Designing a minibinder against an Apocrita acylphosphatase

The target is an acylphosphatase, a small enzyme that hydrolyzes acyl phosphates, from Apocrita (wasps, bees and ants).

Target sequence: MQAVDDPLCREPLISVEFEVFGKVQGVYFPKYVKDICLQLKICGWVKNSKTGTILGKMQGPRALVDQMAQWLTSVGSPGSEIHHCEFTNWETVTKQQYQGFMIRF

The binder is a helical protein of 90 residues.

Starting binder sequence: QEEEEQRERERRLLEALEALRRRIERFERKNKENEKKRRMARSFLKQADALIKFFKRYRRSGKMSSTTLKFLWLMVFFELKSFRKAFISQ

Backbone model:
Amino acid sequence: MQAVDDPLCREPLISVEFEVFGKVQGVYFPKYVKDICLQLKICGWVKNSKTGTILGKMQGPRALVDQMAQWLTSVGSPGSEIHHCEFTNWETVTKQQYQGFMIRF
Amino acid sequence: QEEEEQRERERRLLEALEALRRRIERFERKNKENEKKRRMARSFLKQADALIKFFKRYRRSGKMSSTTLKFLWLMVFFELKSFRKAFISQ
């Protein structure tokens, strides 16, 4: 358990799924997602989809998940062109459900 | 005063990126007879060049927010850490 110490004083833990559309594959996008999420103590996974998008799921404190969502929408990996980003299945969770952050294939 | 601090942070980031690129380039030259090391160094050079172009695009646009700059610093930090791990600790 990282980032929280007392439920009464804690920021809620948020889980969300994301899909990034654009020229986003072949530009090390999953590597940057993993590295940034690990630094922010966000758990989850990311992968290149078969339809040419970046798919994933992330869980962490709301403020940090919001920061990561901003990177996914507005910054991206060097060389990427982000056209659109969708965030679905927002939910509050009681604990992070993944060990670290992983690139899936 | 905040604008001058922001521009100094921007200058320091570009300096760090250029320094990183120079270190990788020197390593590539020193290892030109080791094809595996040369190939890996070229990969790091491509990433450094991409980051430099990325930074210059944001600076030129006038849209370098404090948040964007923090993310660019973090991305530079990861490239430096990866490079040190691949080549200096061996």
């Amino acid at each position: 358990m990282q980032a929280v110490d007392d439920p009464l004083c804690r920021e809620p833990l948020i889980s969300v799924e994301f899909e990034v559309f654009g020229k986003v594959q072949g530009v090390y996008f999953p590597k940057y997602v993993k590295d940034i999420c690990l630094q922010l103590k966000i758990c989850g996974w990311v992968k290149n989809s078969k339809t040419g998008t970046i798919l994933g799921k992330m869980q962490g404190p709301r403020a940090l998940v919001d920061q990561m969502a901003q990177w996914l929408t507005s910054v991206g990996s060097p060389g990427s062109e982000i056209h659109h980003c969708e965030f679905t299945n927002w939910e509050t969770v009681t604990k992070q459900q993944y060990q670290g952050f992983m690139i899936r294939f | 005063q905040e604008e001058e601090e922001q521009r100094e942070r921007e200058r320091r980031l570009l300096e760090a990126l250029e320094a990183l690129r120079r270190r990788i380039e020197r390593f590539e030259r020193k290892n030109k007879e080791n094809e595996k090391k040369r190939r890996m160094a070229r990969s790091f050079l491509k990433q450094a060049d991409a980051l430099i172009k990325f930074f210059k695009r944001y600076r030129r646009s006038g849209k370098m927010s404090s948040t964007t700059l923090k993310f660019l610093w973090l991305m530079v930090f990861f490239e430096l850490k990866s490079f040190r791990k691949a080549f200096i600790s061996q």

The site spans two helical stretches of the target and their neighboring loops. One stretch presents K31, Y32, D35, I36, Q39 and L40, with Y28 in a loop just before it. The other presents Q67, M68, Q70, W71, S74 and V75, and leads into a loop running from G76 through P78 to S80. The binder faces this surface with its helices 2 and 3.

All structures and effects on binding described here are judgments from computer modelling, not measurements. Each variant is built on the reference, the best design up to that point, and is compared with it. Substitutions are always in the binder.

1. M75D replaces a methionine in helix 3 that packs against target Y32 and P78. The substitution is predicted to be severely damaging, and the starting design remains the reference. No reliable bound arrangement emerges. Aspartate is shorter than methionine and charged, so it probably gives up nonpolar contact while placing a carboxylate between rings that cannot compensate for its lost water.

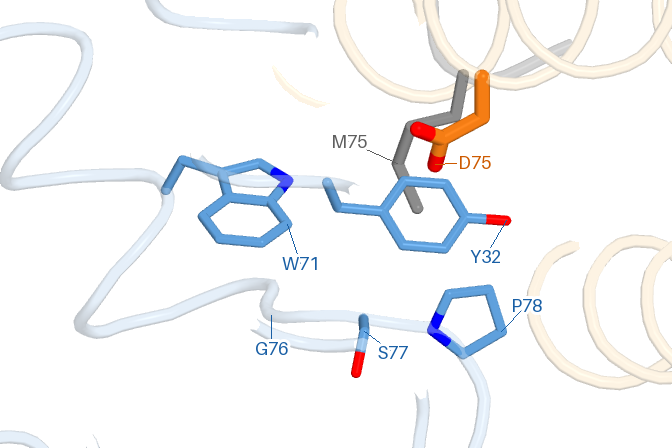
M75D laid onto the reference pose near target Y32, W71 and P78, with the old side chain in gray, the new one in orange and target residues in blue. In every panel, a dashed line is a polar contact in that particular model; the discussion ignores those that don't recur across predictions.

2. L80K puts a charge in helix 3, in place of a leucine that has no consistent contact with the target. Predicted binding is about the same, and the substitution is not kept. The lysine finds no steady partner either. The binder does adopt a different pose, a shift that the contacts at this position do not explain.

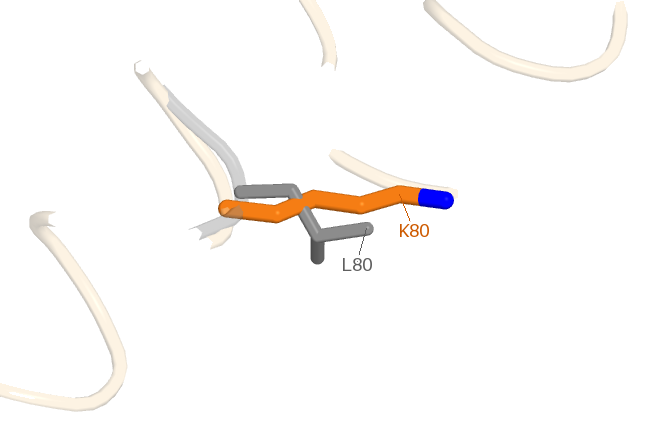
L80K with the old binder laid onto the new pose, and no target residue near enough to draw.

3. Q47R+L51R+F54K makes three positions along helix 2 positively charged. In the reference, Q47 packs on target Y28 and hydrogen-bonds to target Y32, L51 rests on target P78, and F54 covers the target from V75 to P78. Predicted affinity is far lower, so the reference stands. The variant cannot be placed on the target with confidence. So much like charge facing a largely uncharged surface may be costly, but the loss cannot be assigned to any one substitution.

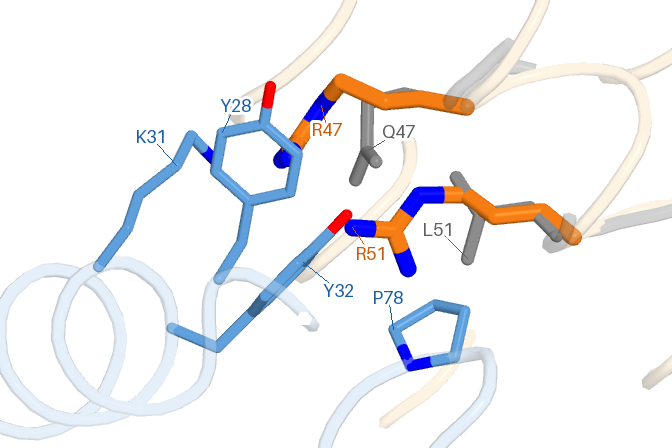
Q47R and L51R laid onto the reference pose beside target Y28, K31, Y32 and P78.

4. F54Y+L74I+F78W exchanges three side chains for close relatives. Binder F54 lies over target V75 to P78, L74 touches target I36 and Q39, and F78 packs on target D35, I36 and Q39. The combination is predicted to be neutral and is not carried forward. Y54 keeps its packing and adds hydrogen bonds to the backbone of target V75 and G76, while I74 keeps the leucine's partners. W78 packs on target D35 and L38 and hydrogen-bonds to target Q39. Elsewhere, binder M75 reaches target I36, and binder E79 loses its hydrogen bond to target Y32. The gains and losses may simply cancel.

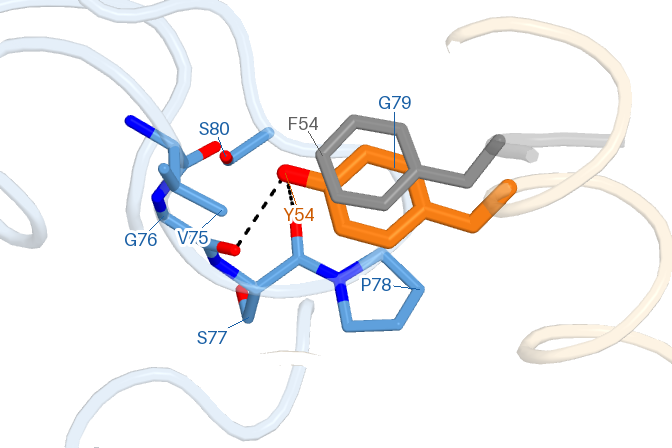
F54Y beside the target segment from V75 to S80.

5. A50G+F54P+F71Y alters both interface helices. A50 only grazes target P78, F54 covers target V75 to P78, and F71 packs on target Q67 and W71. This set is computed to be highly unfavorable and is dropped. No dependable pose is found. Glycine makes a helix more flexible and proline interrupts its backbone hydrogen bonds, so a destabilized helix 2 is a plausible cause, although the tyrosine may also contribute.

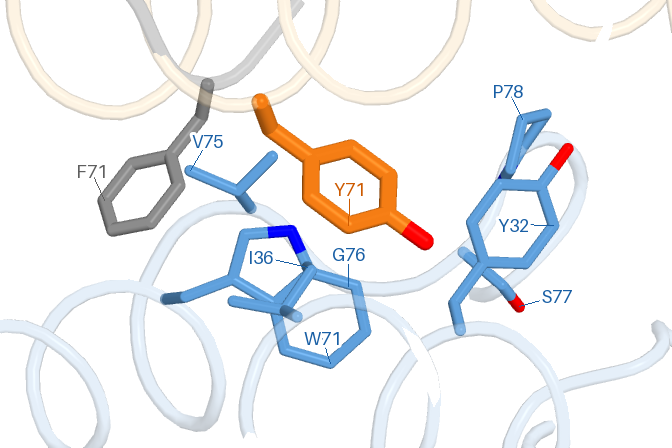
F71Y laid onto the reference pose near target I36, W71 and V75.

6. F78I swaps the ring that packs on target D35, I36 and Q39 for a smaller, branched side chain. It is predicted to be advantageous, and this variant becomes the reference. I78 still packs on target D35 and I36 but no longer reaches Q39. The lost contact does not itself explain a gain. Possibly the compact side chain lets helix 3 sit more comfortably against the target helix.

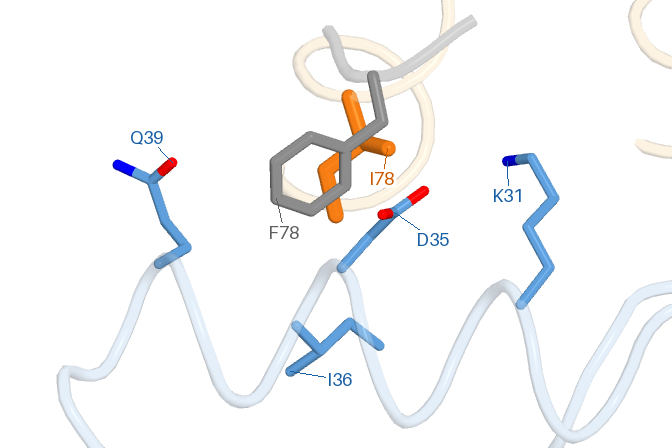
F78I facing target K31, D35, I36 and Q39.

7. Q47L removes the amide from a helix 2 residue that, in the current reference, packs on target Y28. Predicted binding is much weaker, and glutamine stays. The modelling no longer settles on a trustworthy complex. Leucine can pack against a tyrosine, so the likelier problem is the loss of glutamine's reach or polar tip. That tip hydrogen-bonds to target Y32 in the starting design, though the bond is not evident in the current reference.

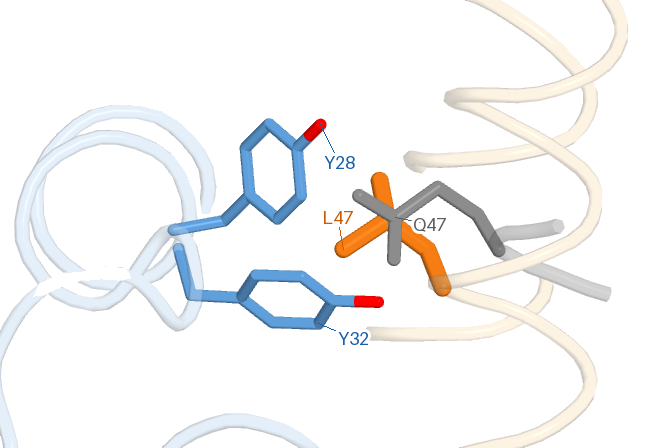
Q47L beside target Y28 and Y32.

8. A16N changes an alanine in helix 1 that makes no steady contact with the target. The substitution is predicted to be tolerated, without any gain, and the reference is unchanged. Asparagine also stays clear of the target, as expected for a position away from the binding face.

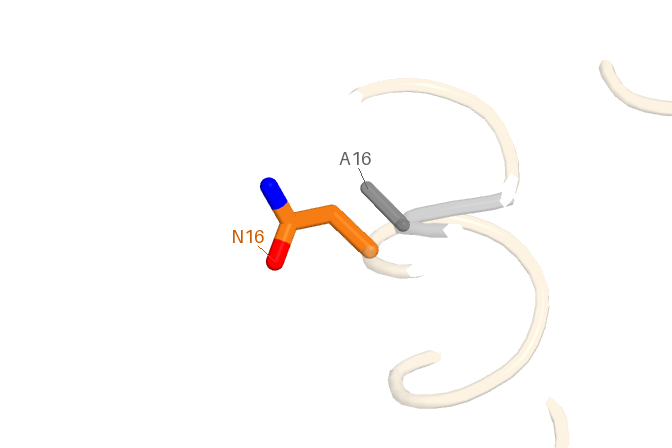
A16N, with no target residue close enough to be shown.

9. F71Y, now alone, adds a hydroxyl to the ring that packs on target Q67 and W71. It is predicted to be deleterious and is set aside. Y71 hydrogen-bonds to the backbone of target Q67 and packs on target W71 and V75. However, binder L74 loses contact with target Q39, and binder M75 with target W71. Accommodating the hydroxyl seems to shift helix 3, costing more in neighboring packing than the new bond returns.

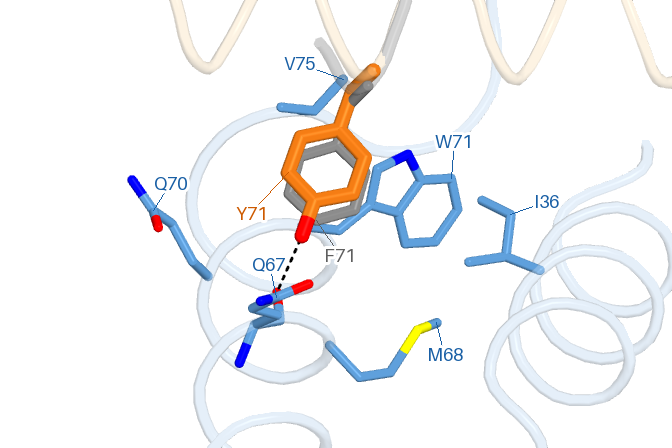
F71Y among target I36, Q67, M68, Q70, W71 and V75.

10. A50K+L51N+I78Y changes the helix 2 pair that packs on target P78, along with the isoleucine on target D35 and I36. Predicted affinity is much lower, and none of the three is retained. The variant has no well-defined binding pose. Lysine and asparagine may be poor substitutes for the nonpolar cover over the proline ring, and tyrosine restores bulk at position 78, but these effects cannot be separated.

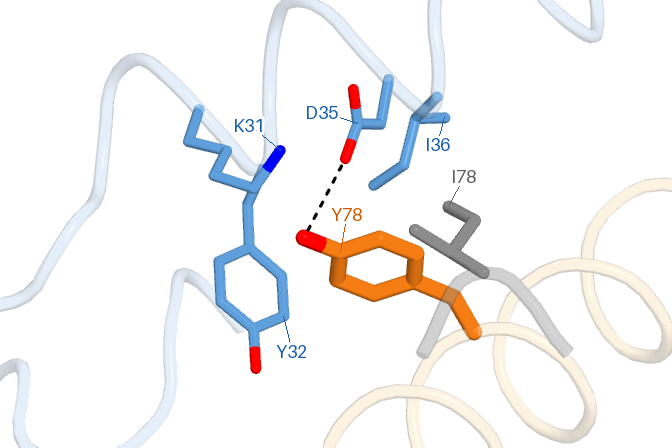
I78Y beside target K31, Y32, D35 and I36.

11. K81R keeps the positive charge at a helix 3 position that just brushes target Q39. The effect is predicted to be neutral, so lysine remains. Arginine makes the same glancing contact, and its larger charged group apparently finds nothing more to engage.

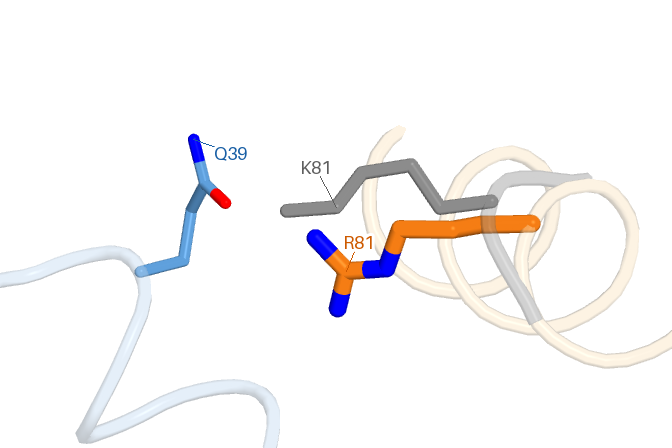
K81R near target Q39.

12. F54K, this time by itself, replaces the ring lying over target V75, G76, S77 and P78. It is predicted to be strongly beneficial, and the variant is the new reference. K54 hydrogen-bonds to the backbone of target V75 and S80 while still packing on target P78. Binder S43 gains a hydrogen bond to target Y28, M75 reaches target S77, and I78 reaches target Y32, although binder E79 loses its salt bridge with target K31. Lysine probably suits this spot because its flexible chain can lie along the proline and deliver a charged tip to backbone carbonyls at the end of the target helix. The tyrosine in variant 4 also bonds to this backbone, but it is rigid and uncharged. The loss in variant 3 now appears to stem from one or both arginines, or from the combined charge.

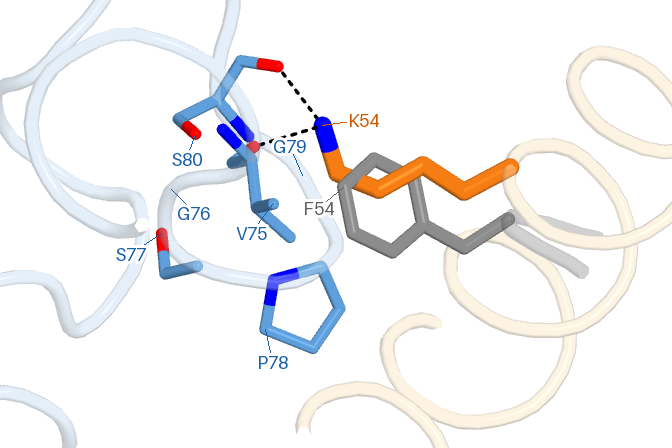
F54K against the target segment from V75 to S80.

13. Y58F+V76Y+S82Y touches both helices. Binder Y58 hydrogen-bonds to the backbone of target S74, V76 has no regular partner, and S82 hydrogen-bonds to target K31. Predicted binding is stronger, and all three pass into the reference. F58 trades the hydrogen bond for packing on target V75, while Y76 makes no steady contact. Y82 packs on target K31 and D35 and hydrogen-bonds to D35. The added packing at positions 58 and 82 is a reasonable explanation, though neither is tested alone.

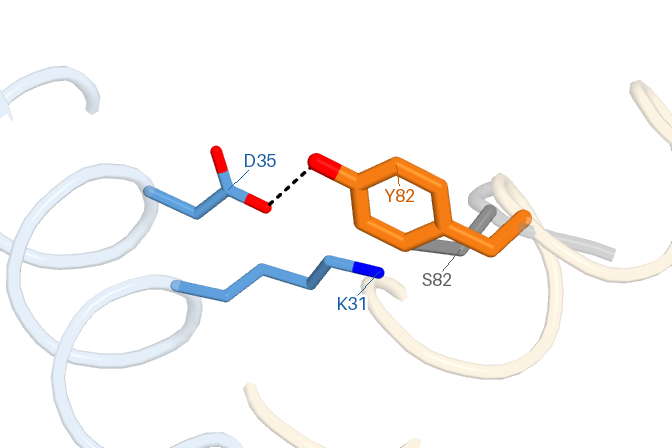
S82Y beside target K31 and D35.

14. L51M+I78T+E79Q makes modest changes in size or chemistry. L51 packs on target P78, I78 packs on target Y32 and D35, and E79 hydrogen-bonds to target Y32. Together they are computed to be very unfavorable, and the reference holds. M51 has no steady contact, T78 keeps only target Y32, and Q79 hardly reaches that tyrosine. Contact thins at every changed position, so the loss may be cumulative.

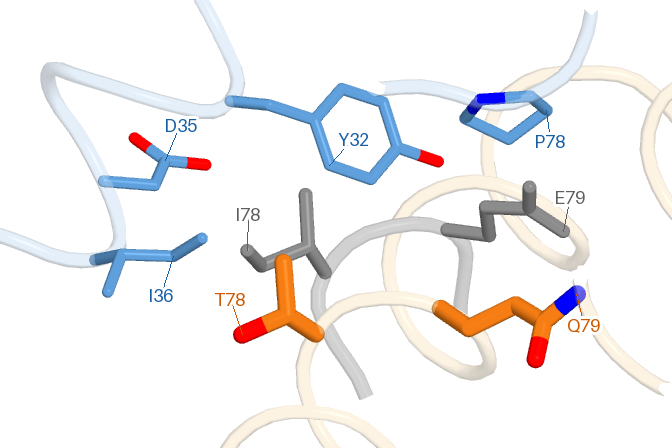
I78T and E79Q near target Y32, D35, I36 and P78.

15. F71L+E79L+Y82H is confined to helix 3. F71 packs on target I36, Q67 and W71, E79 hydrogen-bonds to target Y32, and Y82 packs on target K31 and D35 with a hydrogen bond to D35. Predicted affinity is essentially unchanged, and the set is not adopted. L71 retains target W71, and L79 only skims target Y32. H82 preserves the packing on target K31 and the bond to D35, while binder T68 gains a hydrogen bond to target Q70, which may offset the losses. The bond from E79 thus looks dispensable here, pointing more toward positions 51 and 78 as the trouble in variant 14.

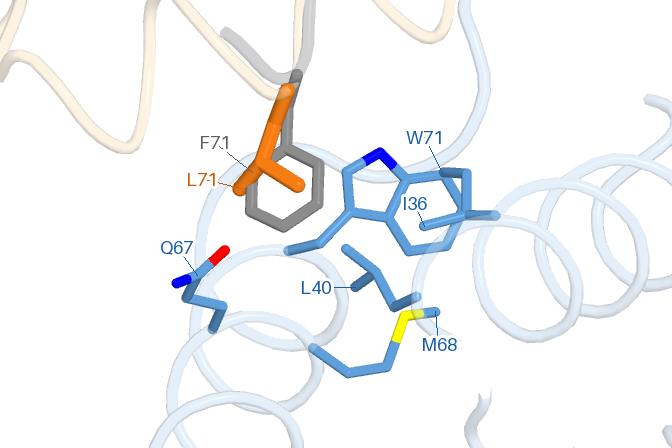
F71L near target I36, L40, Q67, M68 and W71.

16. F44Y adds a hydroxyl to a helix 2 ring with no lasting target contact. It is predicted to be tolerated but no better, and is not kept. Y44 does not engage the target either, which probably explains the lack of effect.

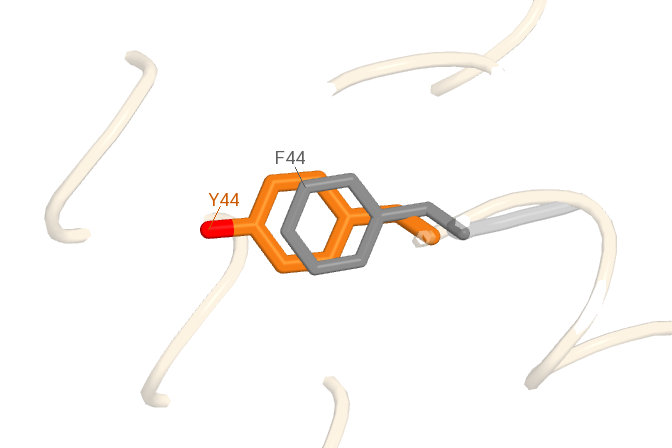
F44Y, with no target residue within drawing distance.

The best design overall is variant 13, which carries F54K+Y58F+V76Y+F78I+S82Y relative to the start. Its predicted binding is far stronger than that of the starting design, and its interface is modelled with confidence.

Final binder sequence: QEEEEQRERERRLLEALEALRRRIERFERKNKENEKKRRMARSFLKQADALIKKFKRFRRSGKMSSTTLKFLWLMYFIELKYFRKAFISQ

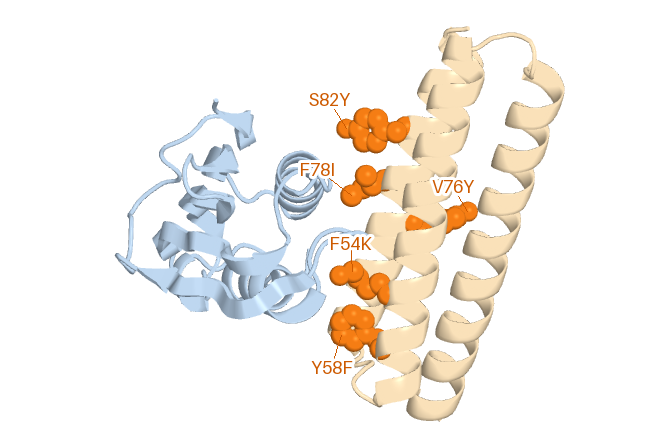
The whole final complex, with the target in pale blue, the binder in pale orange and the side chains that differ from the start as orange spheres.

For this target, the predictions favor a nonpolar center around its Y32, I36, W71 and P78, bordered by well-placed polar groups. On binder helix 2, the clearest preference is lysine at 54, which in the final design bonds to the backbone of target V75, S77 and S80. Glutamine is favored at 47, packing on target Y28 and bonding to target Y32, with S43 also bonding to Y28. Binder A50 and L51 cover target P78 and F58 meets target V75, although these choices are tested only in combinations.

On helix 3, the predictions favor nonpolar side chains at 71, 74, 75 and 78. Methionine at 75 spans target Y32, W71 and P78, phenylalanine is preferred to tyrosine at 71, and isoleucine to phenylalanine at 78. Leucine at 71 and isoleucine at 74 appear acceptable in combinations. At the edge, target D35 pairs with binder K81 and with a hydrogen-bonding ring at 82, either tyrosine or apparently histidine. Position 79 seems more forgiving, and the substitutions tried at 16, 44, 80 and 81 offer no predicted gain.

The predictions argue against aspartate at 75, leucine at 47 and tyrosine at 71. Less directly, they also disfavor helix-breaking residues in helix 2, arginines at 47 and 51 together, and sets of changes that strip the packing from target P78. A new hydrogen bond is not enough to raise predicted affinity, and seems most useful when the surrounding packing survives.